User: I have a nanobody posed against a SnoaL-like domain-containing protein from the PVC group. How does it sit, before any mutation is made?
Target sequence: MTAQLPSTAAAFLRTVNEHAPAGFITLFTEDAVVDDAGREIRGREAIREWAAHDIFAANVTFEVHNVSGTDGDATITTRVDGTFDRTGLPDPLIMTFRVVGERGKVSGLTCRLPG
Starting nanobody sequence: EVQLQASGGGLVQAGGSLRLSCAASGRTIKNYHMAWFRQAPGKEREFVTAITGYLGSTSYTDSVKGRFTISRDNAKNTVYLEMNSLKPEDTAVYYCATMPRALSLNLRREDEWNYWGQGTQVTVSS

Reply: Mostly through CDR3, with help from CDR2. In CDR3, L105 lies against the target's helix residues H53, A57 and A58, L103 meets the target's F84, and R101 forms a salt bridge with the target's D54 despite having the target's R39 nearby. The backbones of S104 and L107 hydrogen-bond to the target's D85. In CDR2, T52, Y54 and L55 cover a target loop around T87, G88 and P90, and Y54 also reaches L113 and P114. Numbering is sequential along each chain. Structures and binding effects alike are computed here; they may be plausible, but nothing has been measured.

User: Take that design as the template. What does the mutant S59D, L107V do?

Reply: S59, in CDR2, has no lasting contact with the target. L107, in CDR3, rests on the target's D85 and T87 besides its backbone bond to D85. The double mutant is expected to be a weaker binder, so the template stays. The model doesn't settle on a placement for either new side chain. Valine is shorter than leucine and may cover T87 less well, but the two mutations can't be separated.

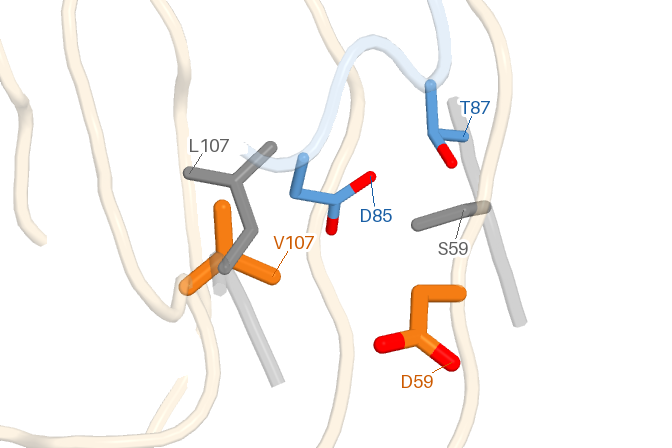
Close-up of L107V and S59D with the target's D85 and T87; old side chains are gray, new ones orange and target residues blue. In every panel, a dashed line is a polar contact in that particular model; the discussion ignores those that don't recur across predictions.

User: Next, S57A with A102I?

Reply: S57, in CDR2, only grazes the target's G88. A102, in CDR3, touches the target's L113, and its backbone hydrogen-bonds to the target's D36. This mutant is more likely to bind, by the model, and both mutations enter the template. I102 now lies against the target's A37 and L113, while A57 still just grazes G88. Elsewhere L55 gains the target's L89 and Y54 loses P114. Isoleucine's larger greasy surface probably suits L113, though S57A came along with it.

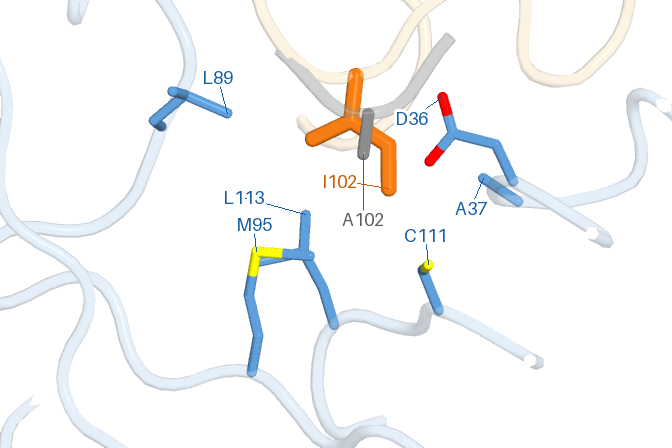
Close-up of A102I with the target's D36, A37, L89, M95, C111 and L113.

User: From that new template, what about M99E and S104I?

Reply: Both are in CDR3. M99 has no steady partner on the target; S104 contributes its backbone bond to the target's D85. Together the mutations are predicted to diminish binding, and neither is kept. E99 finds no partner either, I104 keeps the backbone bond, and R101 now touches the target's R39. These contacts don't clearly explain the drop.

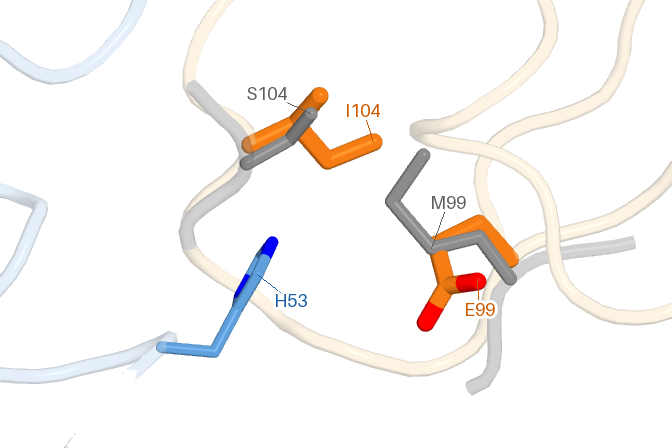
Close-up of S104I and M99E with the target's H53.

User: And L103I together with S104I?

Reply: L103 sits against the target's F84, and S104 again offers its backbone to D85. Predicted affinity is lower for this pair, so the template is unchanged. Yet I103 touches the target's D54 as well as F84, and I104 keeps its backbone bond while its side chain leans on D85. More contact hasn't meant a better prediction, and the poses don't show why.

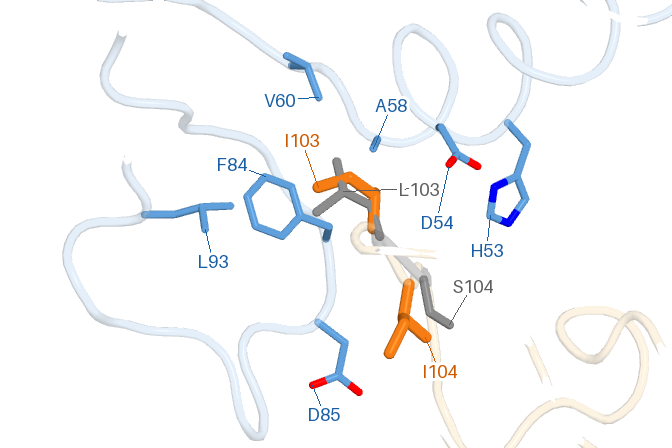
Close-up of L103I and S104I with the target's H53, D54, A58, V60, F84, D85 and L93.

User: Suppose L103I comes with R109D instead.

Reply: L103 starts from the same contact with F84, and R109, also in CDR3, has no steady contact with the target. The model expects essentially no change: the pair looks harmless, but it isn't carried forward. I103 again reaches D54 and F84, and D109 touches nothing lasting. Leucine and isoleucine are equally greasy and similar in size, which may be why F84 accepts either.

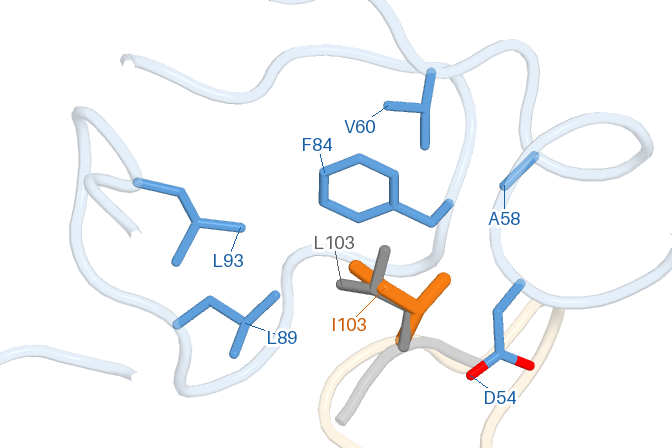
Close-up of L103I with the target's D54, A58, V60, F84, L89 and L93.

User: What happens with P100A plus E112T?

Reply: These sit at opposite ends of the CDR3 contact region. P100 rests on the target's R39, and E112 hydrogen-bonds to the target's H53. The mutant is predicted to be very harmful to binding, and the template stands. Neither new residue gets a reliable placement. Threonine is shorter than glutamate and uncharged, so the link to H53 may be lost, but P100A could matter just as much.

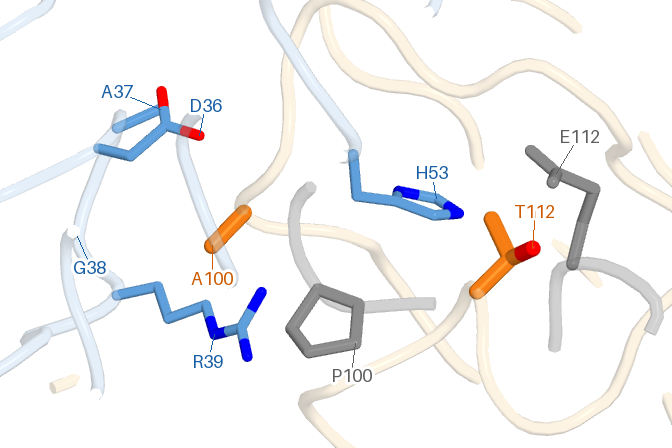
Close-up of P100A and E112T with the target's D36, A37, G38, R39 and H53.

User: Now L103I with L105M?

Reply: L103 touches F84, while L105 nestles against the target's H53, A57 and A58. By the model, this mutant is far less likely to bind, and the template doesn't move. No dependable position emerges for I103 or M105. Methionine is greasy too, but longer and more flexible, so it may fit poorly against those small alanines. The test doesn't isolate it.

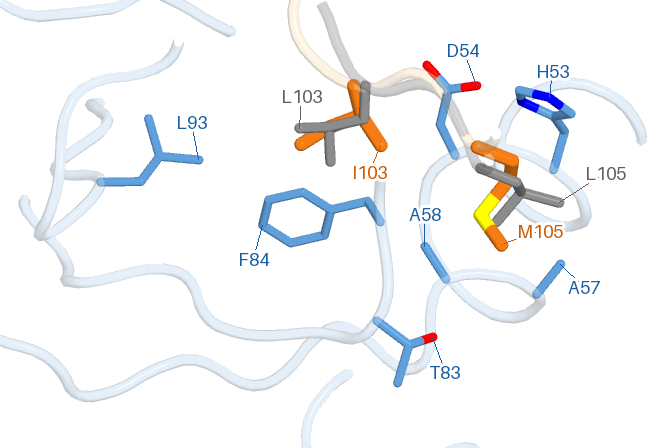
Close-up of L105M and L103I with the target's H53, D54, A57, A58, T83, F84 and L93.

User: And M99E alongside L103I?

Reply: M99 has no steady contact to lose, and L103 has F84. Here predicted affinity is higher, and both mutations join the template. E99 still touches nothing lasting; I103 contacts D54 and F84. That same I103 contact appeared in mutants that didn't improve, so it can't explain the gain alone, and the contacts offer no clear role for E99.

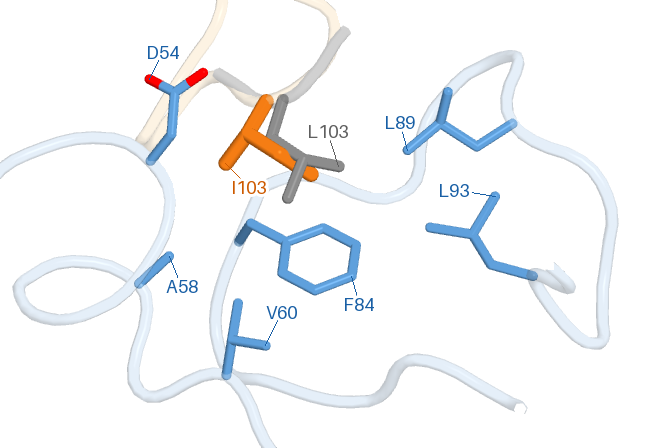
Close-up of L103I with the target's D54, A58, V60, F84, L89 and L93.

User: With E99 and I103 in place, what do L55T and A57G do?

Reply: L55 now lies across the target's G88, L89 and P90, with a backbone-to-backbone hydrogen bond to G88. A57 grazes T87 and G88. The mutant is expected to be a weaker binder and is set aside. T55 keeps the same three neighbours, and its side chain now hydrogen-bonds to G88's backbone; G57 grazes only G88. Threonine is smaller and more polar than leucine, so it probably gives L89 and P90 less greasy cover, though A57G may contribute.

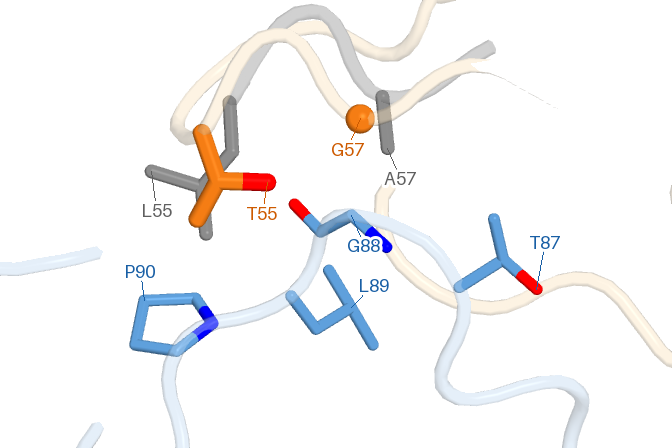
Close-up of L55T and A57G with the target's T87, G88, L89 and P90.

User: How about T52Q and S104T?

Reply: T52, in CDR2, sits on the target's T87 and G88, and S104 holds D85 through its backbone. This pair is predicted to diminish binding greatly, leaving the template as it was. The model can't place either replacement with confidence. Glutamine is longer than threonine and may crowd the T87–G88 loop, but S104T is not ruled out.

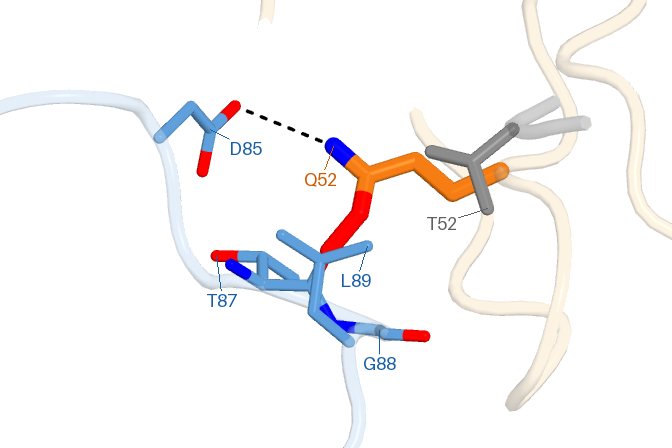
Close-up of T52Q with the target's D85, T87, G88 and L89.

User: L55A and L107E?

Reply: L55 covers G88, L89 and P90; L107 lies on D85 and T87 and bonds to D85 through its backbone. The model expects a much weaker binder, and neither mutation is kept. Both new residues lack a trustworthy pose. Glutamate would bring negative charge towards the negatively charged D85, a likely clash, while alanine also removes most of L55's bulk.

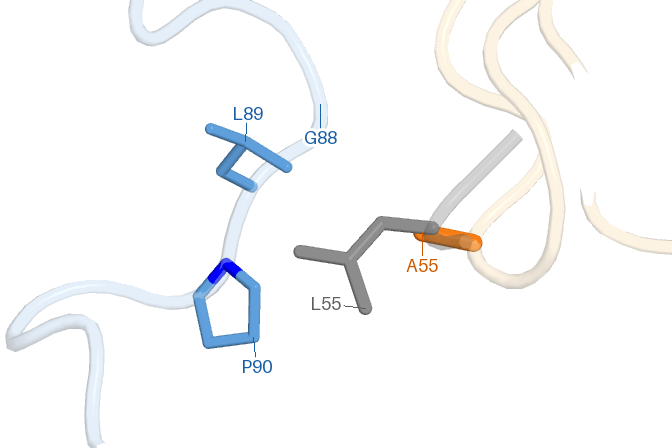
Close-up of L55A, laid onto the earlier design's pose, with the target's G88, L89 and P90.

User: P100H and S104Y?

Reply: P100 rests on R39, and S104 has its backbone bond to D85. Predicted affinity is lower, so the template remains. There are new contacts all the same: H100's side chain hydrogen-bonds to A37's backbone, Y104 leans on D85 and its side chain bonds to T87's backbone, and I102 reaches the target's M95. However, L107 loses its contacts with D85 and T87. The bulky tyrosine may be displacing it.

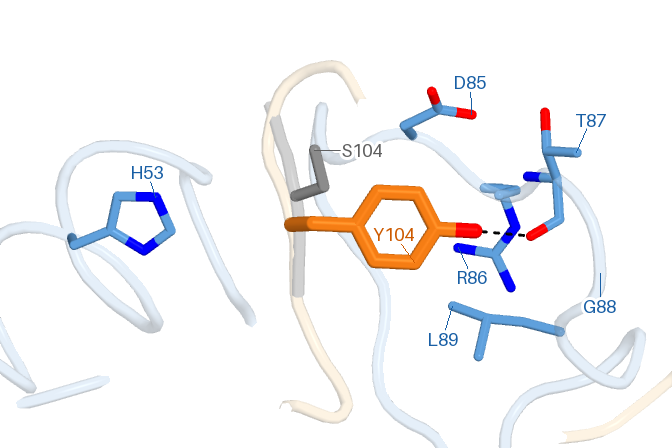
Close-up of S104Y with the target's H53, D85, R86, T87, G88 and L89.

User: What about L105I with N106R?

Reply: L105 is the residue set against H53, A57 and A58, and its neighbour N106 only brushes D85. By the model, the mutant is far less likely to bind, and it is dropped. Neither side chain is placed reliably. Isoleucine matches leucine in size and greasiness, so shape may be what counts against the helix, unless N106R is to blame.

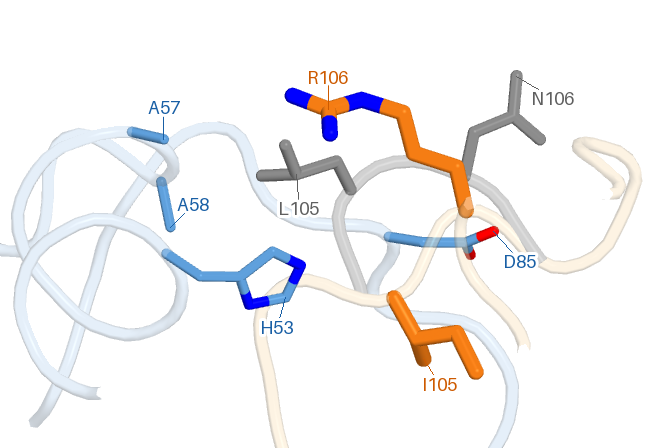
Close-up of L105I and N106R, laid onto the earlier design's pose, with the target's H53, A57, A58 and D85.

User: And H33N with S104I?

Reply: H33, in CDR1, has no steady contact with the target, and S104 again uses its backbone on D85. This mutant is predicted to boost binding, and both mutations are carried forward. N33 still touches nothing lasting and I104 keeps the backbone bond. The visible change is at Y54, which now rests on P90 and hydrogen-bonds through its side chain to P114's backbone. S104I appeared in two weaker mutants before, so its effect seems to depend on its companions; the contacts don't show how.

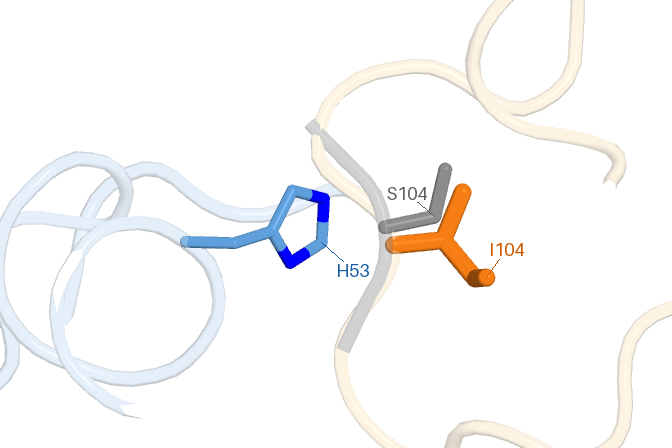
Close-up of S104I with the target's H53.

User: From there, I103K and E112Y?

Reply: I103 touches D54 and F84, and E112 both hydrogen-bonds to H53 and rests on it. The pair is predicted to be severely harmful, so the template holds. Neither new residue has a settled pose. Lysine could attract D54, but its charge probably suits greasy F84 badly; losing E112 may hurt as well.

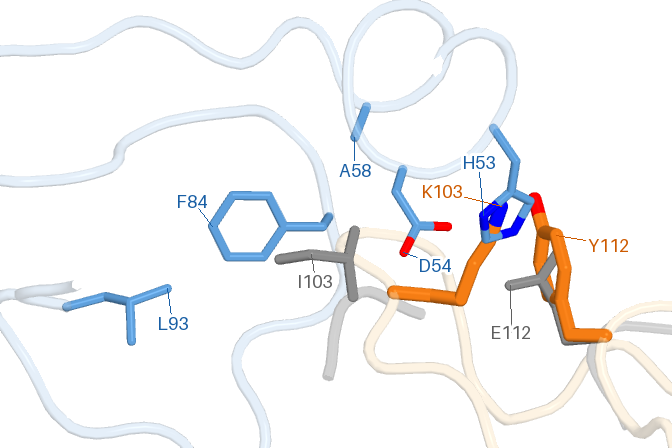
Close-up of I103K and E112Y, laid onto the earlier design's pose, with the target's H53, D54, A58, F84 and L93.

User: And L55A with I103E?

Reply: L55 covers G88, L89 and P90, while I103 meets D54 and F84. A much weaker binder is expected, and the template is unchanged. Again, no firm placement emerges for either residue. Glutamate would set negative charge beside D54 and next to greasy F84, a probable mismatch, with L55A possibly adding to the damage.

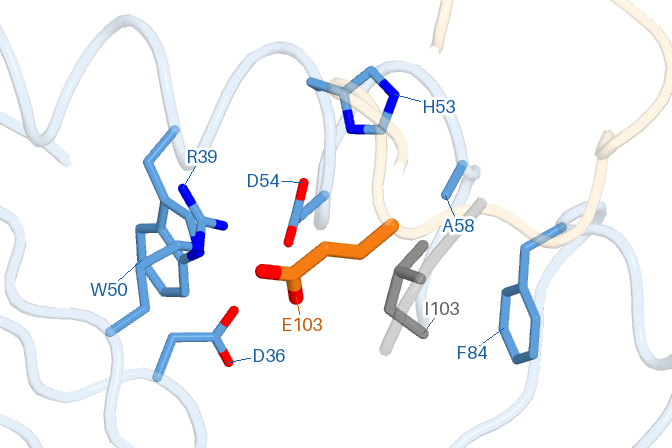
Close-up of I103E, laid onto the earlier design's pose, with the target's D36, R39, W50, H53, D54, A58 and F84.

User: So which design comes out on top, and what does this target want from a binder?

Reply: The best is the template carrying H33N, S57A, M99E, A102I, L103I and S104I, predicted to bind far more strongly than the start.
Final nanobody sequence: EVQLQASGGGLVQAGGSLRLSCAASGRTIKNYNMAWFRQAPGKEREFVTAITGYLGATSYTDSVKGRFTISRDNAKNTVYLEMNSLKPEDTAVYYCATEPRIIILNLRREDEWNYWGQGTQVTVSS

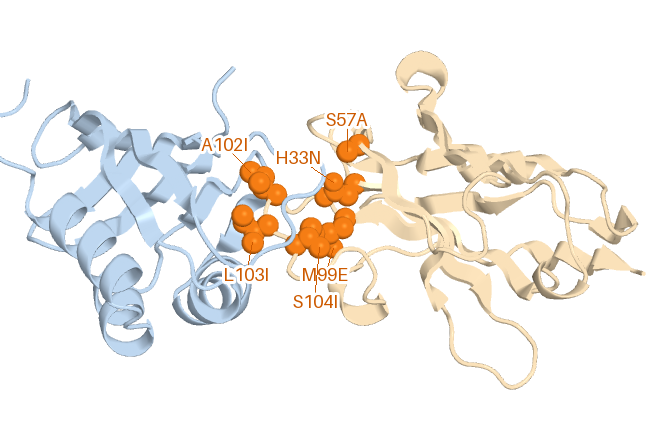
The whole final complex, with the target in pale blue, the binder in pale orange and the side chains that differ from the start as orange spheres.

The predictions favor greasy side chains of the right shape in CDR3. Position 105 favors leucine against H53, A57 and A58, since methionine and isoleucine both came with large losses. Position 103 accepts leucine or isoleucine beside F84, but not, it seems, lysine or glutamate. Isoleucine at 102 looks useful near A37 and L113, and leucine at 107 looks better than valine or glutamate over T87.

In CDR2, leucine at 55 seems to suit G88, L89 and P90 better than threonine or alanine, and threonine at 52 looks safer than glutamine. Y54 offers an aromatic ring to P90 and L113 and a polar group to P114, though no mutant tests it.

Polar needs are few: R101, also untested, pairs with D54, and glutamate at 112 serves H53 better than threonine or tyrosine did. Proline at 100 is best left alone. Position 104 depends on context, with its backbone bond to D85 the constant feature. What to avoid is charge beside F84, negative charge near D54 or D85, and trimming L55. Nearly all of this comes from paired mutations, so each single-position lesson remains tentative.